Editing a nanobody against a RimJ/RimL acetyltransferase

Target, a RimJ/RimL family protein N-acetyltransferase from Arachidicoccus: MAASIPFILVPFGQGDYADFRLLTQSDRVMEMITGSALSEAESKVHFEKVLQQNSIAPGFGNFKIINEQNQEFIGLAKLVLETADDKEVEIGFMLTESYQGKGIATEATRRLLETAGAQKTLTRVKAILDPQNKASRKILVGAGFVSEFVGEIDGLPGEVMSLLL

Starting nanobody, numbered sequentially rather than by an antibody scheme: QVQLQESGGGLVQAGSSLRLACAATGSIFKFNFMGWYRQAPGKQRGMVAIIDDDGITDYADSVKGRFTISRDNAKNTVYLQMNSLKPEDTATYYCHASTNSLWRPIPRSESYWGQGTQVTVSS

This is the structural model for those sequences.
């Protein structure tokens, strides 16, 4: 497990829509998430939710992944609570196409799991993915996640994987 | 089989109001986005307003302050209140619904369009 590129995780802020749009405008990035790129309007609405999730609890929410050497935007990593007193947290990531396959999501996952493990009120980390998303599944299995459910989630195919803390 | 059924269009004078409604029937899906798009002859279809299941909205600049989108999640219905109508609002208005979501990632989204309802604003 190695990331070849040094990176930092920085919370998304109000001025970061252009970086977020790099992810949501790409069919390739969004293929295993929504199937295709989001419209500009959908992307703006989702970005507002990104910001709202960052206000729930310190250290949780949606983070930019930034190349530390050249300050390029790499992608999004999330560690999201629905409410401040939840006992489980959702982990996820989306990388721009040029930064995929370089161990970045694996290392980001490791760092976010350290944050989750340090929060004593959490008992479980979950991820929701397309059952056919082999790249994300490999990362999650390598981090100790196990499949909990494969089936329909809101009428569409989905899988929930989890890690007990 | 999902069907989106628009209502509320018509011919009105400039300055008037109309309220469009669109009900989604036959769906097993939870639609994250519902919205309204419009197309005038010779132009591309463009977004008018969208609303997510938490009530977060976006509007085209040309309608901000005049149009209000709302939805009733229990009825799978989206509404567009159109005030202070202008001749340039004349178009076919299409309802759209989509399961797209980053917060409950559902990898293969579904989207649907209504057949459209005509709004004509005379000067």

The site includes a target helix carrying Glu42, Val45, His46 and Lys49, a loop around Ile33 and Thr34, and another loop from Ile153 to Gly158. The binder's CDR2 lies against the helix, while CDR1 and CDR3 reach both the helix and the loops. All structures and outcomes here come from comparing predictions, not from measurements. Edits always refer to the binder, and each variant is compared with the working design, the best so far.

1. D53G+L102G ranks far lower. In the starting design, Asp53 in CDR2 forms a salt bridge with target Lys49, and Leu102 in CDR3 nestles among target Phe20, Met30, His46 and Met94. Glycine removes both side chains and loosens the backbone. The variant cannot be placed reliably, and either edit could be responsible.

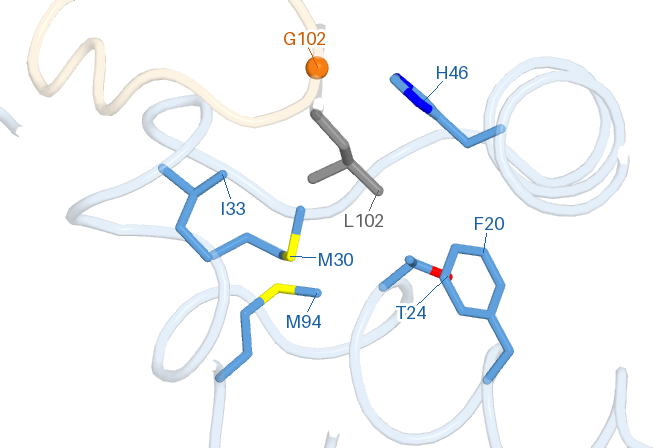
L102G near target Phe20, Met30, His46 and Met94, with the old side chain in gray, the new in orange and target residues in blue. Only one of the repeated predictions is pictured each time, with dashes for its possible hydrogen bonds; the text follows the consensus of the predictions, so the two can differ.

2. L102V ranks lower. Valine is still hydrophobic but is a carbon shorter than leucine, so it may fill the largely nonpolar pocket by target Phe20 less well. That is an inference, since the variant has no dependable binding mode to inspect.

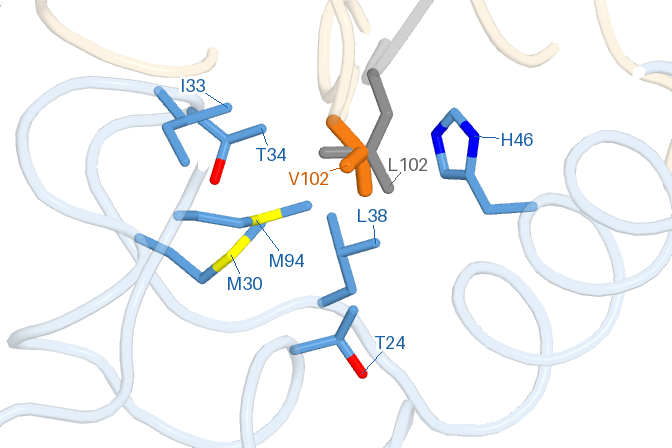
L102V with target Met30, Ile33, His46 and Met94.

3. F33Y+W103I is disfavored by the calculation. Binder Phe33 in CDR1 rests against target Glu42, Val45 and His46. Trp103 in CDR3 hydrogen-bonds to His46 and also lies along Lys49, Val50 and Gln53. One edit adds a hydroxyl and the other gives up a broad ring, but with the placement uncertain, their effects cannot be separated.

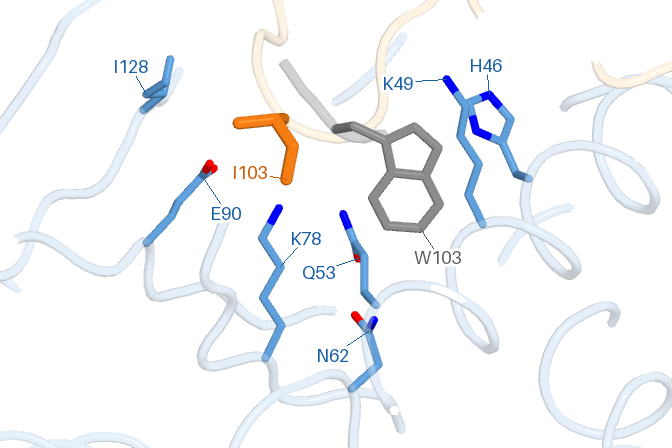
W103I, laid onto the earlier design's pose, with target His46, Lys49 and Gln53.

4. F33M+I56V ranks much worse. Binder Phe33 and CDR2's Ile56 both cover target Val45, with Ile56 also reaching Glu48 and Lys49. A flexible chain in place of the ring and a shorter branch in place of isoleucine could both weaken that cover, though the modelled complex is too uncertain to tell.

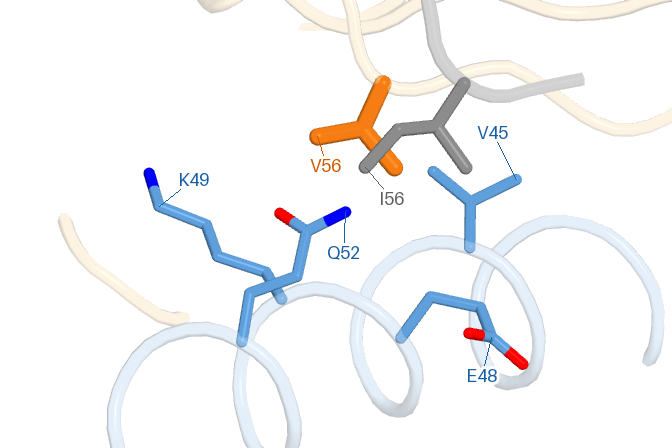
I56V beside target Val45, Glu48 and Lys49.

5. With F33D+D52T, predicted affinity decreases sharply. Aspartate puts a negative charge where the ring touched target Glu42 and Val45, inviting repulsion and a desolvation cost. Threonine cannot keep the salt bridge from Asp52 in CDR2 to target Lys49. Either could matter, and no trustworthy pose emerges.

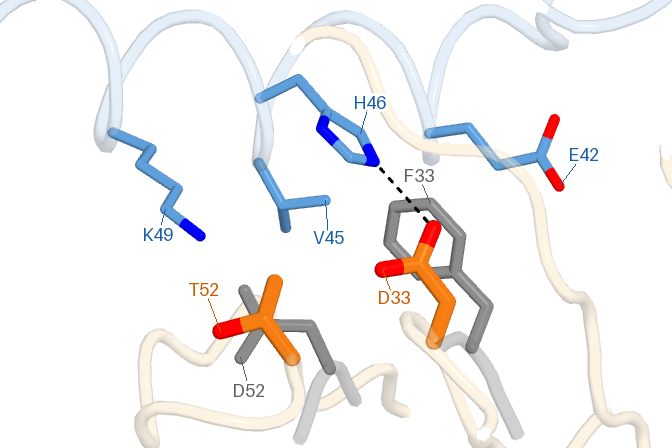
F33D+D52T with target Glu42, Val45, His46 and Lys49.

6. L102Y ranks worse. Tyrosine brings a rigid ring and a polar tip to the pocket lined by target Phe20, Met30 and Met94, and the prediction does not settle on a pose. Since smaller valine also loses ground, the pocket seems to prefer something near leucine's size.

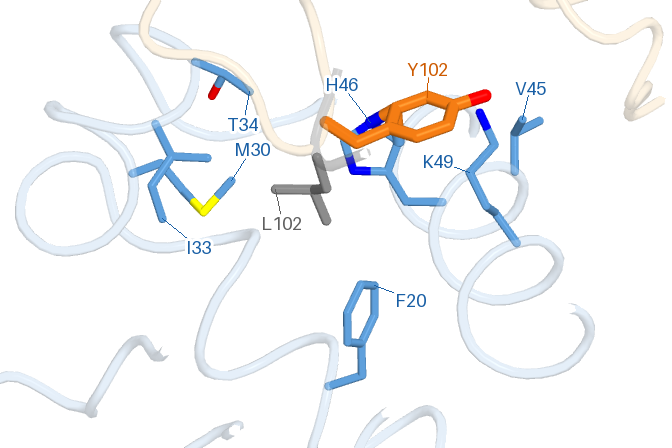
L102Y near target Phe20, Met30 and His46.

7. I28V+W103F ranks higher and becomes the working design. Ile28 in CDR1 only grazed target Asp154 and Gly155, and valine makes no lasting contact. Phe103 gives up the hydrogen bond to target His46 but still lies against His46, Lys49, Val50 and Gln53.

Elsewhere, binder Arg104 gains packing with target Ile153 and Asp154, while Pro107 and Ser109 lose backbone hydrogen bonds to target Gly35 and Thr34. CDR3 may be settling differently, but neither edit can be credited alone.

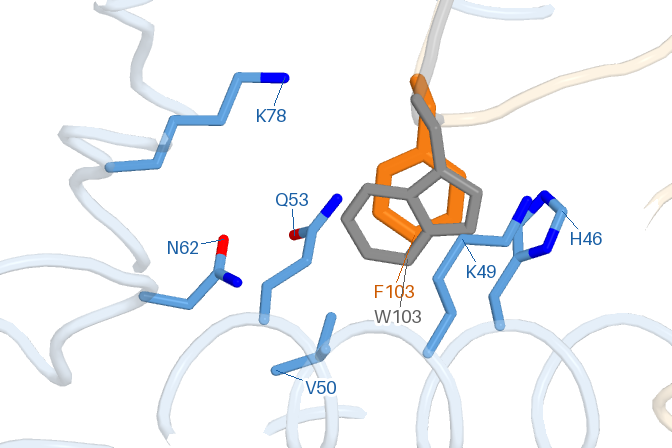
W103F against target His46, Lys49, Val50 and Gln53.

8. S101Y is expected to be a much weaker binder. Ser101 in CDR3 only brushes target Ile33, Thr34 and His46, and with tyrosine the binder's position becomes doubtful. A lightly contacting residue does not necessarily have space around it, and the ring may simply not fit.

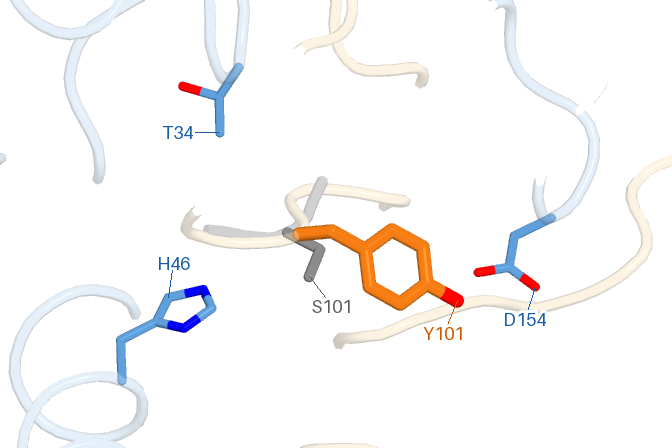
S101Y near target Thr34 and His46.

9. F103V ranks lower. Where phenylalanine spans target His46, Lys49, Val50 and Gln53, valine reaches only Lys49. Binder Pro107 also loses touch with target Met32. The shrunken footprint suggests that this stretch of helix suits a broad aromatic face.

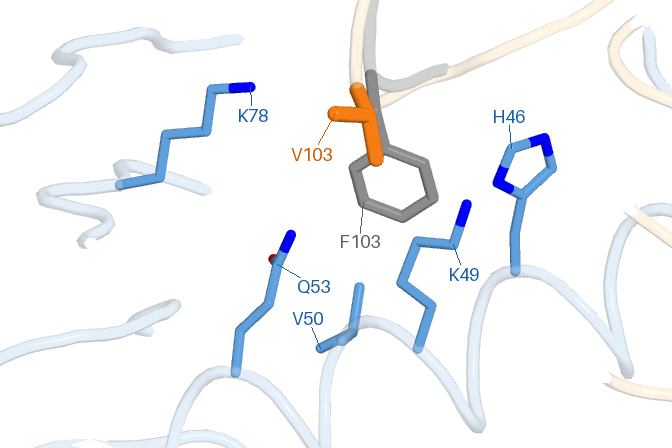
F103V with target His46, Lys49, Val50 and Gln53.

10. I50T+L102Y is strongly disfavored by the calculation. Ile50 in CDR2 covers target Ala41, Glu42 and Val45, and threonine makes that contact smaller and more polar. Leu102 now touches target Phe20, His46 and Met94, with its backbone hydrogen-bonded to His46. The variant has no reliable pose. L102Y already ranked worse alone, but in an earlier design, so the share due to I50T is unclear.

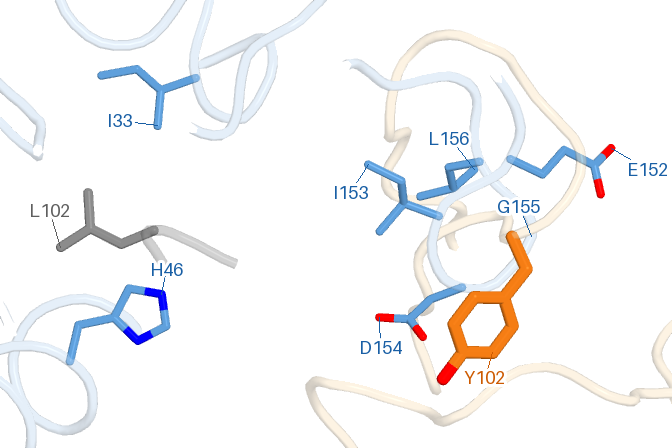
L102Y, laid onto the earlier design's pose, with target Ile33, His46 and Ile153 through Leu156.

11. T99D ranks far worse. Thr99 in CDR3 makes only glancing contact with target Leu156, which alone does not explain so large a drop or the uncertain placement. A charge beside that hydrophobic residue may be costly, or aspartate may disturb the shape of CDR3.

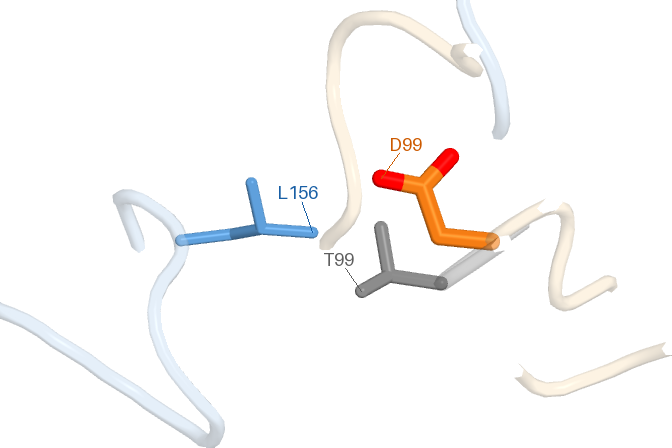
T99D beside target Leu156.

12. With I106Y, predicted affinity decreases. Ile106 in CDR3 sits against target Ile153, Leu156, Pro157 and Gly158 and makes a backbone hydrogen bond with Ile33. Tyrosine keeps Ile153 and Leu156 and adds Asp154, but loses the rest. Binder Leu102 also loses its bond to target His46, and Arg104 its packing with Ile153 and Asp154. The bulkier ring appears to unseat neighboring parts of CDR3.

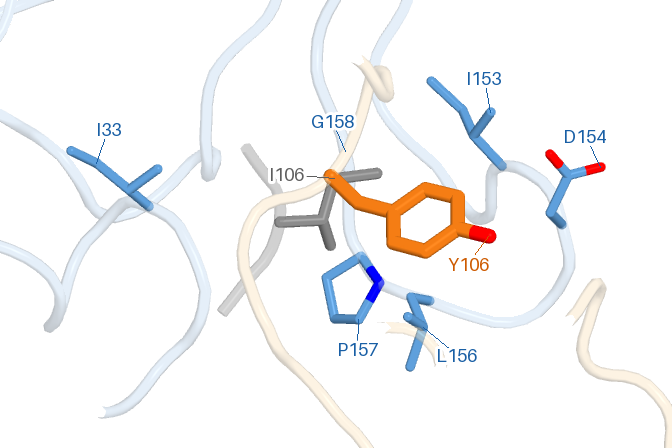
I106Y with target Ile33, Ile153, Leu156 and Pro157.

13. D58R ranks much lower. Asp58 in CDR2 lies at the fringe of target Ala41, Lys44 and Val45. A long, positive arginine could crowd the helix or repel Lys44, but the light original contacts and the unreliable new pose leave the cause open.

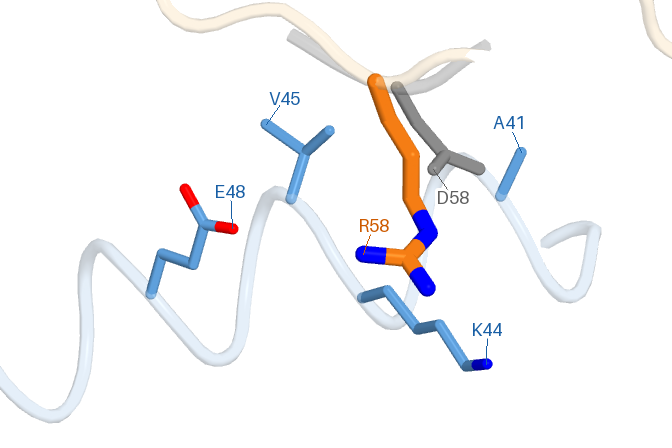
D58R near target Ala41, Lys44, Val45 and Glu48.

14. L102I ranks far higher and is carried into the working design. Isoleucine keeps the contacts with target Phe20 and His46, including the backbone hydrogen bond, and trades Met94 for Ile33. It has leucine's volume but branches closer to the backbone, which may fit this pocket better. Valine branches the same way yet ranked lower earlier, so length probably matters too.

The gain comes even though binder Asp52 and Asp53 lose their salt bridges to target Lys49, and Asp54 stops packing against it.

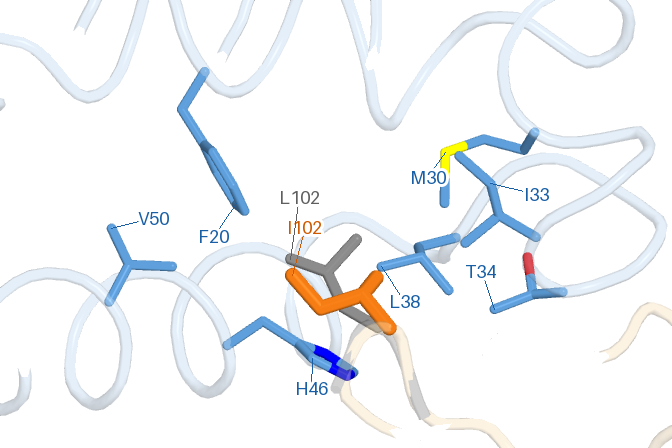
L102I among target Phe20, Ile33 and His46.

15. N100L is favored by the calculation and joins the working design. Asn100 in CDR3 touched target Thr34 and hydrogen-bonded to Glu42. Leucine cannot make that bond, but it lies against Thr34, Leu38 and Glu42. Covering nonpolar surface here seems to be worth more than a hydrogen bond that competes with water.

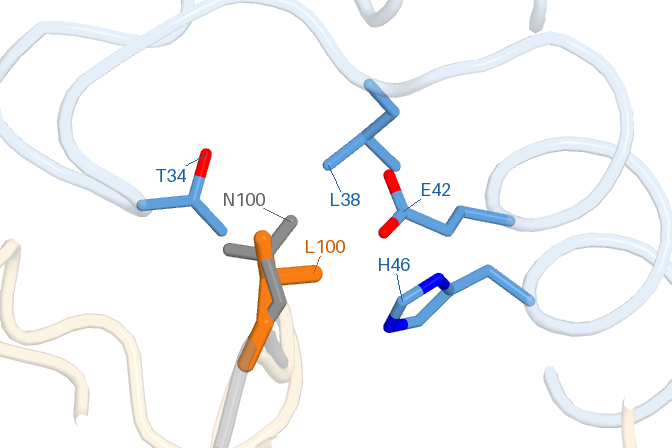
N100L with target Thr34, Leu38 and Glu42.

16. I102L ranks worse, so isoleucine stays. Restoring leucine brings back the contact with target Met94 and gives up Ile33, while the Phe20 and His46 interactions persist. The preference for isoleucine thus holds with Leu100 present, supporting the idea that shape matters as well as volume.

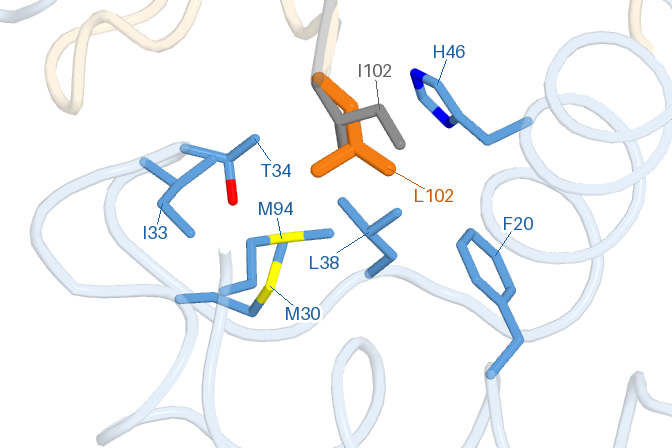
I102L with target Phe20, Ile33, His46 and Met94.

The best design overall is variant 15, carrying I28V+N100L+L102I+W103F. It ranks far above the start and has a confidently predicted interface.

Final sequence: QVQLQESGGGLVQAGSSLRLACAATGSVFKFNFMGWYRQAPGKQRGMVAIIDDDGITDYADSVKGRFTISRDNAKNTVYLQMNSLKPEDTATYYCHASTLSIFRPIPRSESYWGQGTQVTVSS

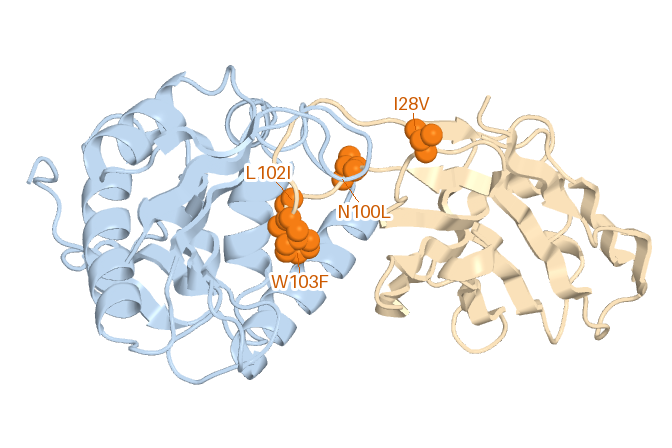
The final complex, with the target in pale blue, the binder in pale orange and side chains that differ from the start as orange spheres.

For this target, the predictions favor a closely fitted, hydrophobic CDR3. Binder position 102 does best with isoleucine against target Phe20, Ile33 and His46, and position 100 with leucine over Thr34 and Leu38. Position 103 suits an aromatic ring along the helix from His46 to Gln53. Ile106 is worth keeping for its fit against the Pro157 loop and its backbone bond to Ile33.

Binder Phe33, Ile50 and Ile56 cover target Val45 and are sensible to retain, although they were only changed in paired edits. Asp54 and Arg108 supply salt bridges to target Lys49 and Asp130, but the design improves while losing other polar bonds, so these need not all be preserved.

The predictions disfavor valine at 102 or 103, tyrosine at 101, 102 or 106, aspartate at 99 and arginine at 58. Even positions that only skim the target can be poor places for added bulk or charge.